The target was a bacterial phosphoribosyltransferase domain-containing protein.

Target sequence: MCRACWQQIESFSDSEALIGGDWPEMAYGPYQGLLRQLLGQTKYHGRAPLAHSMGFYLGEWFRHFNRPIQAIVPIPLHAERLNERGYNQAEALARGLSEALNSPVRPILIRKKLTPALHALSLEERRLALNNCFDTVSERQVQKLSGKTLLLVDDIFTTGATLAEAKKTLPTESGLSLTLARTLKQDS

Starting binder sequence: MLKLDDFLDVVPPEEYPLFRPLLNYLRSLDPSDPDSQEIILGQFKHFFKDSPEVYEKVKRKLSK

Backbone model:
């Protein structure tokens, strides 16, 4: 993906991009227009190079916020989605981010529950389906991340339920979540 | 980098559709690095939790 194509994507202002708190949420832009179209293409098998390229440009954008990152933790894709797509979009994004940020990728999360199709569920049903759906690969590897500033990575922020459940397994209060897109609330 | 071709003799073919994407999820890790190897083995142990004999075979493959 070329830089000129990336520059056509509608992005948030700095204040819109960041939702503050103890574990901030950052997204590049609203889930609409060209960004939505490109994200749709990353769901297609054989598009890992596109997702990787978007991760690199996302990382260049993220550097402007001067937030040091010590490890990048991609959200593991559900097994049925992996079979459909042939790769994990968050992992491809994380590799691009790693190149731009000079920070290692640490795929320490395990998705231990088969999650129902979340788009068909209410907010409460999604919360129950995601409860305790993540684990980690080893307590020792998790402890090595203690006190480090972590970057949780996924492609799209909707309700934040997936990122919140993944965060519960991590050994640090120092970190943030980063996505390409955030869904906009219609007449919330 | 981990490749499915390195495990064809120990992983049953019915596992390939999900095992290949798992290897892709781990592709940034250097299998010769002890910390990376521990992450890889943890992921493999979970993946083969119902087939511990397969896990032991893939573990031996990583140990060279």
């Amino acid at each position: 993906m070329c830089r000129a194509c990336w520059q056509q994507i509608e992005s948030f202002s700095d204040s819109e991009a960041l939702i503050g708190g103890d574990w901030p949420e950052m997204a590049y832009g609203p889930y609409q227009g060209l960004l939505r179209q490109l994200l749709g293409q990353t769901k297609y098998h054989g598009r890992a190079p596109l997702a990787h390229s978007m991760g690199f440009y996302l990382g260049e954008w993220f550097r402007h916020f001067n937030r040091p990152i010590q490890a990048i933790v991609p959200i593991p894709l559900h097994a049925e989605r992996l079979n459909e797509r042939g790769y994990n979009q968050a992992e491809a994004l994380a590799r691009g981010l790693s190149e731009a940020l000079n920070s290692p990728v640490r795929p320490i999360l395990i998705r231990k529950k088969l999650t129902p199709a979340l788009h068909a569920l209410s907010l409460e049903e999604r919360r129950l389906a995601l409860n305790n759906c993540f684990d980690t690969v080893s307590e020792r590897q998790v402890q090595k991340l203690s006190g480090k500033t972590l970057l949780l990575v996924d492609d799209i922020f909707t309700t934040g339920a997936t990122l919140a459940e993944a965060k519960k397994t991590l050994p640090t209060e120092s970190g943030l979540s980063l996505t390409l897109a955030r869904t906009l609330k219609q007449d919330s | 980098m981990l490749k499915l071709d390195d495990f064809l003799d120990v992983v049953p073919p019915e596992e390939y559709p999900l095992f290949r994407p798992l290897l892709n999820y781990l592709r940034s890790l250097d299998p010769s690095d002890p910390d990376s190897q521990e992450i890889i083995l943890g992921q493999f142990k979970h993946f083969f939790k119902d087939s511990p004999e397969v896990y032991e075979k893939v573990k031996r493959k990583l140990s060279k």

All structures and binding effects described here were computed; none were measured.

In the first step, introducing Y25K into the binder greatly lowered its predicted affinity. Tyr25, in the binder's first helix, had hydrogen-bonded to the backbone of target Pro74 and rested against Pro76, Asn88, Glu91 and Pro107. Lysine gave no reliable bound structure, perhaps because its long, charged chain suited this proline-rich patch poorly. The starting binder remained the working design.

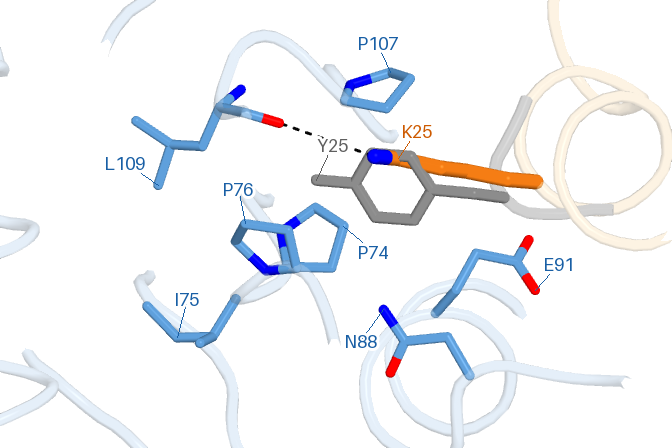
Y25K near target Pro74, Pro76, Asn88 and Glu91, with the old side chain gray, the new one orange and target residues blue. Only one of the repeated predictions is pictured each time, with dashes for its possible hydrogen bonds; the text counts only contacts that most of the models share.

According to the prediction, Y25V with I39D made the binder far worse at holding the target. Ile39, in the binder's second helix, had lain against target Pro107, Ile108, Val137 and Gln141. Burying a charge among these mostly nonpolar residues could be costly, but the complex could not be modelled reliably, and either substitution might have been responsible.

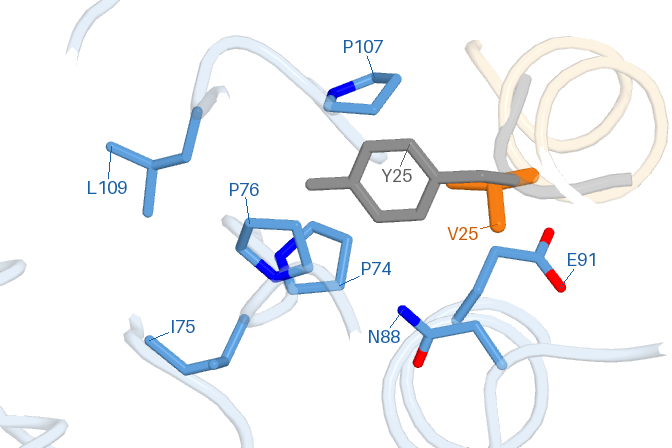
Y25V laid onto the earlier design's pose, near target Pro74, Pro76 and Asn88.

The binder bearing R27S was predicted to stick about as well as the working design. Serine removed a positive charge from a binder loop beside target Arg95 and hydrogen-bonded to Glu91. Arginine's packing was lost, however, as was the bond from binder Asp35 to target Gln141, so the effects may have cancelled. Arg27 stayed.

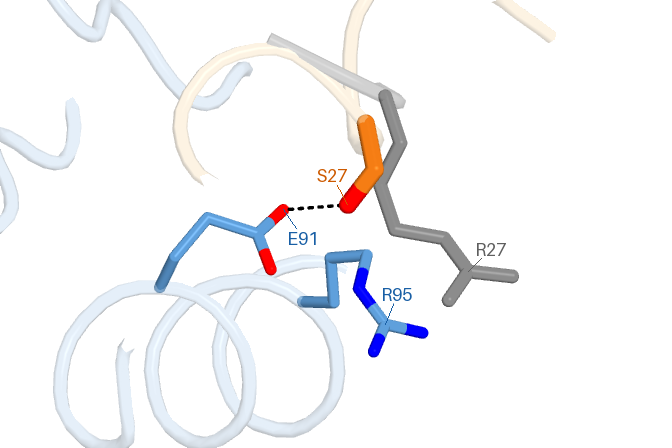
R27S beside target Glu91 and Arg95.

Introducing Y25S raised the predicted affinity, and this variant became the working design. Serine gave up the tyrosine's close packing and only grazed target Leu82, Tyr87, Asn88 and Glu91, while the backbone of binder Ser28 gained a hydrogen bond to Glu91. A small polar side chain may have let the neighboring loop settle more favorably.

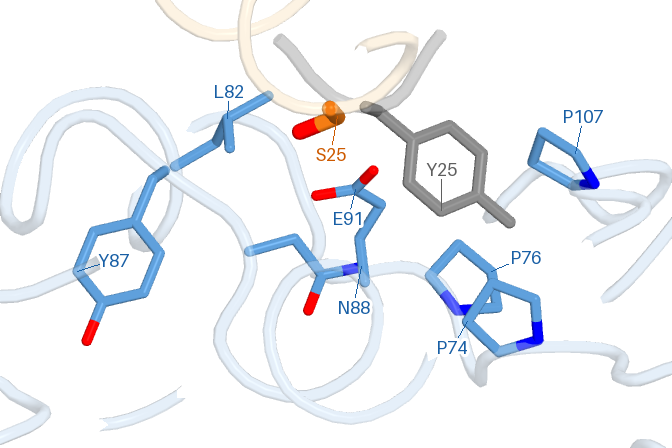
Y25S among target Leu82, Tyr87, Asn88 and Glu91.

In the next step, L22P, L29A and Q43N together left the modelled binder much worse at holding the target. Alanine lost Leu29's contact with target Pro107. Binder Gln43 had hydrogen-bonded to the backbones of target Pro107 and Leu109, whereas the shorter asparagine reached only Pro107. Proline may also have distorted the first helix, where Leu18 lost target Ala79 and Asn83. The three effects could not be separated.

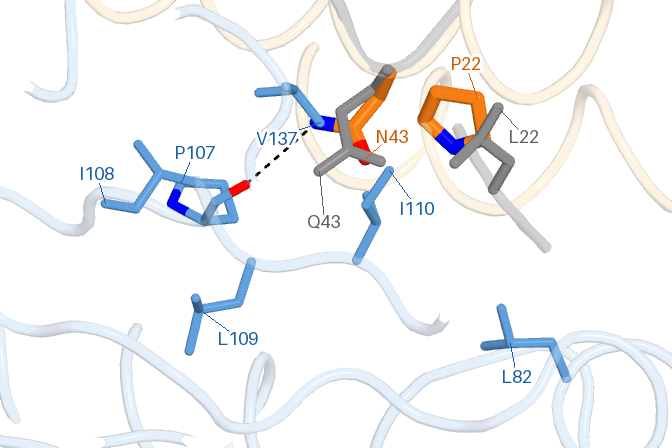
Q43N and L22P, with target Leu82, Pro107, Leu109 and Val137.

The binder bearing L22F and Q43E was expected to stick far worse than the working design. Binder Leu22 had only brushed target Leu82. Glutamate, unlike glutamine, cannot donate a side-chain hydrogen bond and might sit badly against the target's backbone carbonyls, but no dependable complex emerged to show which substitution mattered.

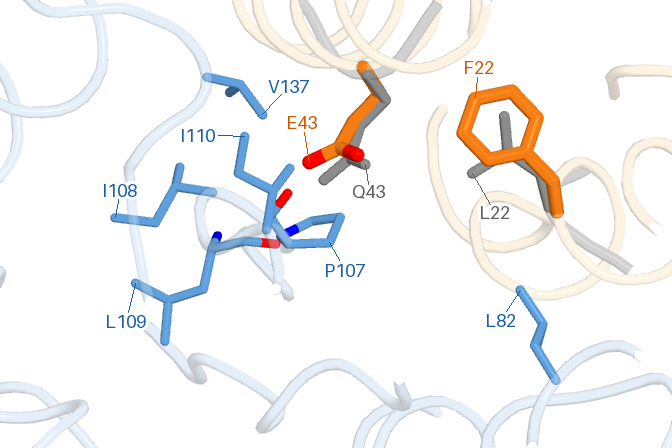
Q43E and L22F laid onto the earlier design's pose, with target Leu82, Pro107 and Leu109.

Introducing F7Y left the predicted affinity about the same. Neither side chain in this binder loop made lasting contact with the target, so the added hydroxyl apparently had nothing to offer. Phe7 was retained.

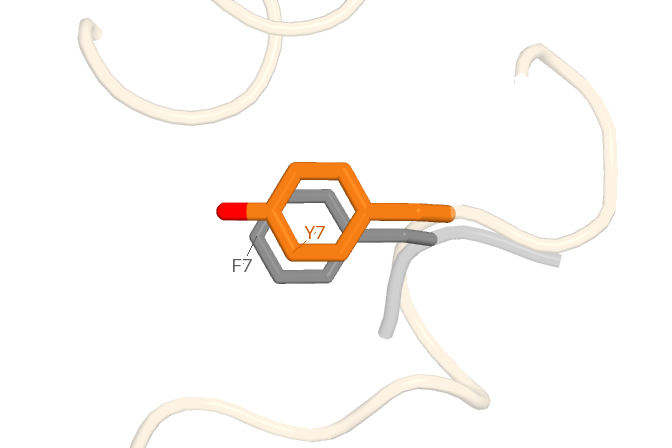
F7Y, with no target residue close enough to be drawn.

According to the prediction, P21A, R27Q and K64Q made the binder better at holding the target, and all three entered the working design. Ala21 kept the proline's contacts with target Leu82 and Gly86 and is generally a better helix former. Gln27 still lay against target Arg95, now without a like charge, and its backbone hydrogen-bonded to Glu91. Binder Ser28 gained another bond to Glu91, and binder Leu18 reached Leu82. Position 64 stayed clear of the target. No single substitution could be credited, particularly as removing the charge at 27 had not helped earlier.

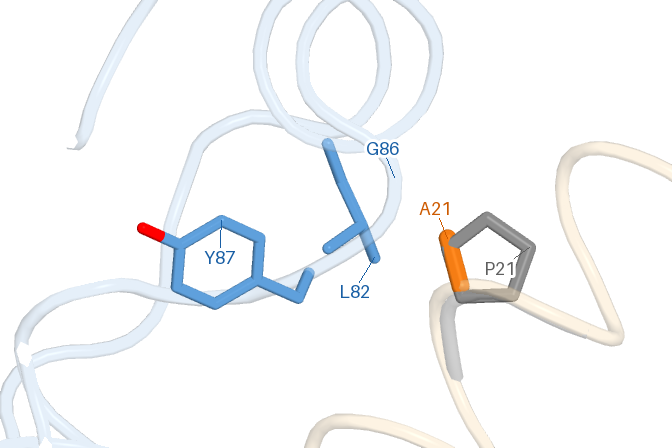
P21A beside target Leu82, Gly86 and Tyr87.

The binder bearing D35E was computed to stick as well as the working design. Asp35, in the second helix, had hydrogen-bonded to target Gln141 and formed a salt bridge with Lys144. The longer glutamate paired with target Arg106 instead, while binder Glu38 took over Lys144. This looked like an even exchange on a basic surface, and Asp35 was kept.

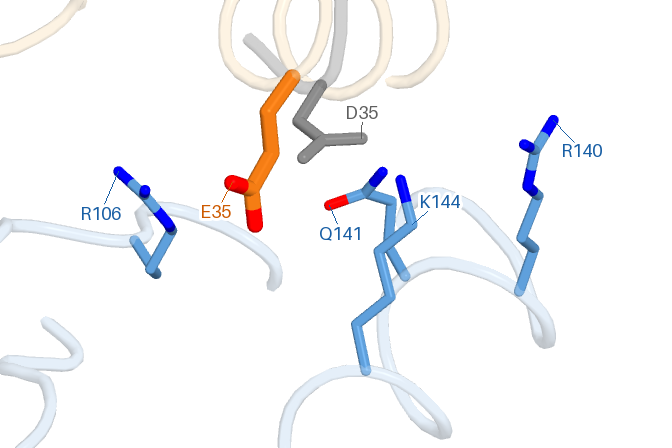
D35E near target Arg106, Arg140, Gln141 and Lys144.

Introducing L18I, L22Y and Q27W lowered the predicted affinity. Ile18 kept target Leu82 and Asn83 but lost Ala79, while Tyr22 made firmer contact with Leu82. Trp27 still leaned on target Arg95, but hydrogen bonds from binder positions 27 and 28 to Glu91 disappeared. The added bulk seemingly did not repay these losses.

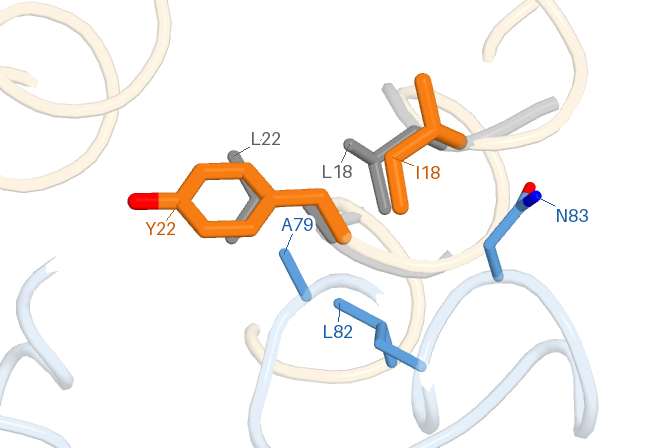
L18I and L22Y beside target Ala79, Leu82 and Asn83.

With L18A and S28I, the binder was predicted to be worse at holding the target. Ala18 lost target Ala79 and Leu82, though its backbone bonded to Asn83. Ile28 stayed against target Arg95 and Val105 but lacked serine's hydrogen bonds to Glu91. Binder Asn24 and Ser25 also lost their bonds to the backbones of target Gly86 and Asn88, suggesting that this polar network had loosened.

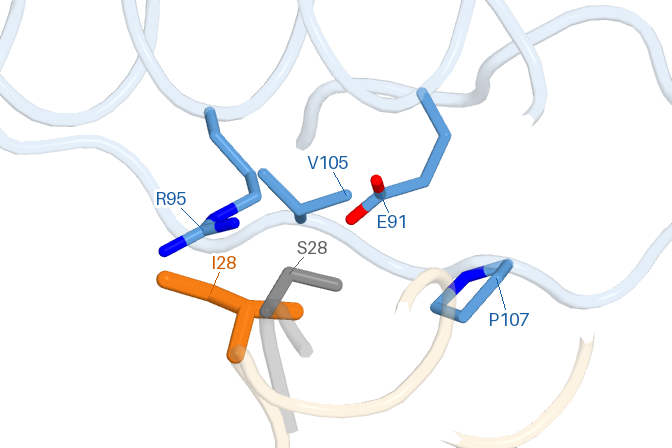
S28I near target Glu91, Arg95 and Val105.

The binder bearing S28M, D35Q and G42S was expected to stick much worse than the working design. Methionine removed the hydroxyl that had bonded to target Glu91, glutamine removed the charge paired with Lys144, and serine added bulk where the binder's glycine had skimmed Val137. Any of these could have contributed, as the bound arrangement was too uncertain to interpret.

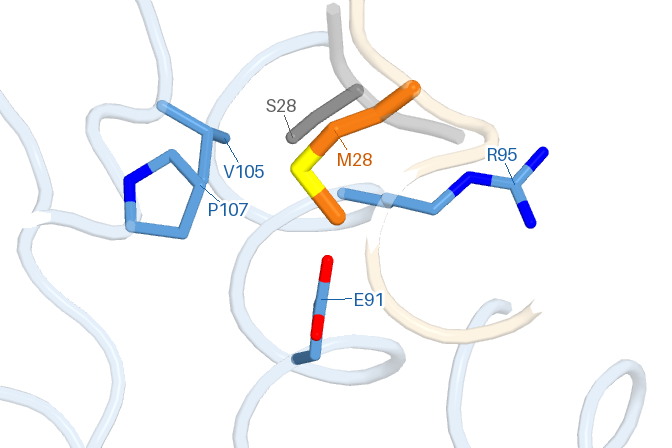
S28M near target Glu91, Arg95 and Val105.

Introducing L18Y and Q43M kept the predicted affinity roughly level, and neither was adopted. Tyr18 touched only target Asn83. Met43 gave up glutamine's hydrogen bonds to the target backbone but lay against Ile110 and Val137. Nonpolar contact may have compensated, so those bonds appeared not to be essential.

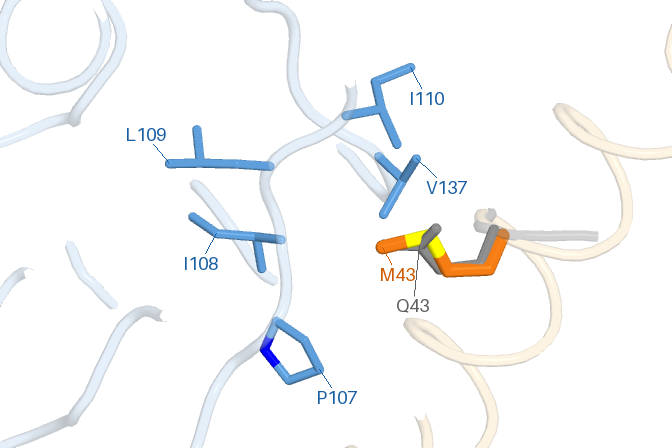
Q43M near target Pro107, Leu109, Ile110 and Val137.

According to the prediction, Q27S made the binder no better or worse at holding the target. Serine preserved both the backbone hydrogen bond to target Glu91 and the contact with Arg95, which suggested that glutamine's extra length added little. Gln27 remained.

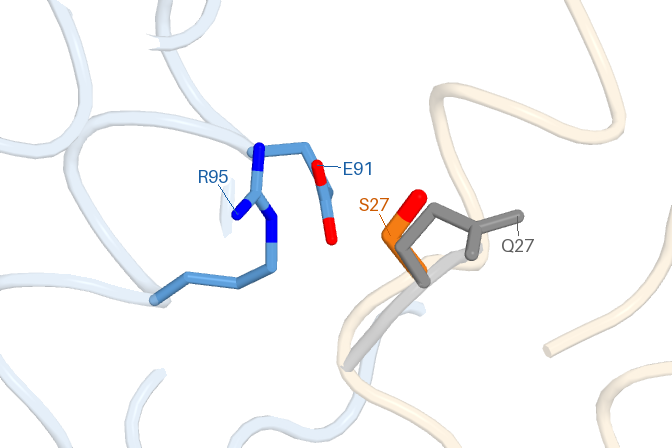
Q27S beside target Glu91 and Arg95.

The binder bearing L29F and H46Q was predicted to stick far worse than the working design. Binder Leu29 had rested on target Pro107, and binder His46 on Ile110. Phenylalanine may have crowded the first site, or glutamine may have covered the second poorly; without a trustworthy complex, the cause stayed open.

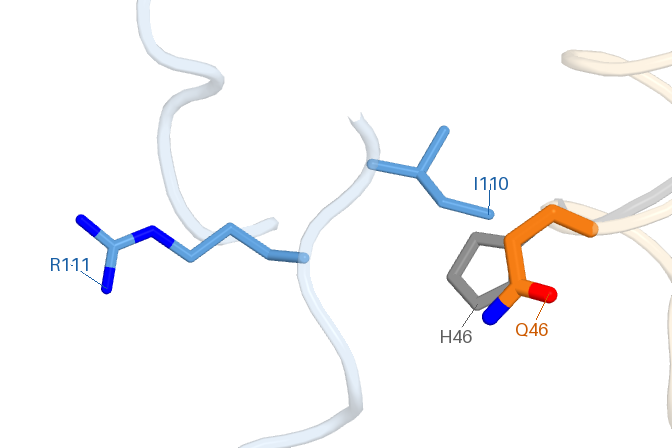
H46Q beside target Ile110 and Arg111.

Introducing A21N lowered the predicted affinity. Asparagine still touched target Leu82 and Gly86 but formed no hydrogen bond there. Elsewhere, binder Leu18 lost target Ala79 and binder Ile39 gained Arg106. The contacts did not clearly explain the drop, though a polar amide may have suited this spot less than a compact nonpolar group.

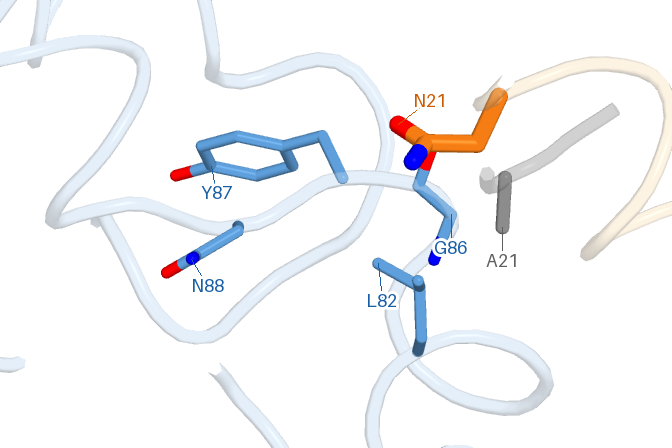
A21N near target Leu82, Gly86, Tyr87 and Asn88.

According to the prediction, P17K with Q43H made the binder better at holding the target, and both joined the working design. Lys17, in the first helix, rested against target Asn83, which proline had hardly reached. His43 kept the hydrogen bond to the backbone of target Pro107 and the contact with Val137, but lost the bond to Leu109. Closer packing or a more regular helix might have helped, although neither substitution was tried alone.

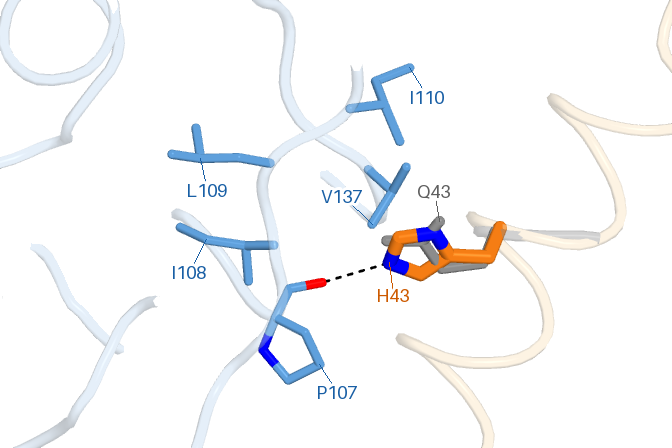
Q43H near target Pro107, Leu109 and Val137.

That design was the best overall. It carried P17K, P21A, Y25S, R27Q, Q43H and K64Q, had a confidently modelled interface, and was predicted to bind far better than the starting binder.

Final binder sequence: MLKLDDFLDVVPPEEYKLFRALLNSLQSLDPSDPDSQEIILGHFKHFFKDSPEVYEKVKRKLSQ

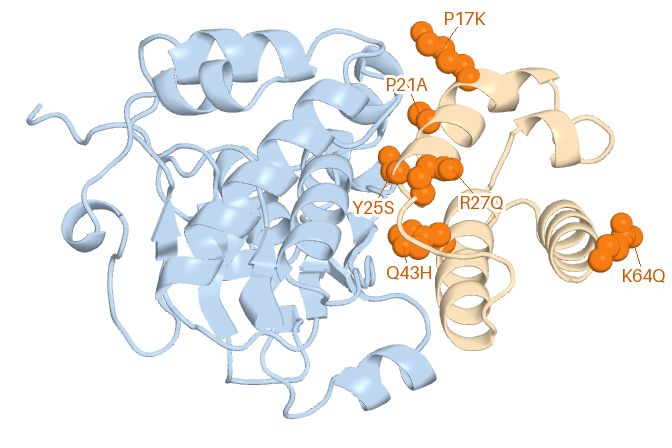
The final complex, with the target pale blue, the binder pale orange and side chains that differ from the start as orange spheres.

Against target Leu82 to Asn88, the predictions favored Lys17, Leu18 and a compact Ala21 for packing, with Asn24 and a small Ser25 bonding to the target backbone. At target Glu91 and Arg95, they favored the hydroxyl of binder Ser28 and accepted glutamine or serine at 27. Binder Leu29 and Ile39 supplied nonpolar cover for target Pro107, while His43 and His46 combined packing with hydrogen bonds to the backbones of Pro107 and Arg111. Acidic side chains at binder positions 35, 38 and 50 matched target Lys144, Arg140 and Lys113, respectively.

The predictions argued most directly against Lys25 and Asn21 in the binder. They also disfavored designs with proline or an aromatic residue at 22, a larger nonpolar residue at 28, a replacement for Leu29, or an acid at 39 or 43, though each of these came only in combination with other substitutions.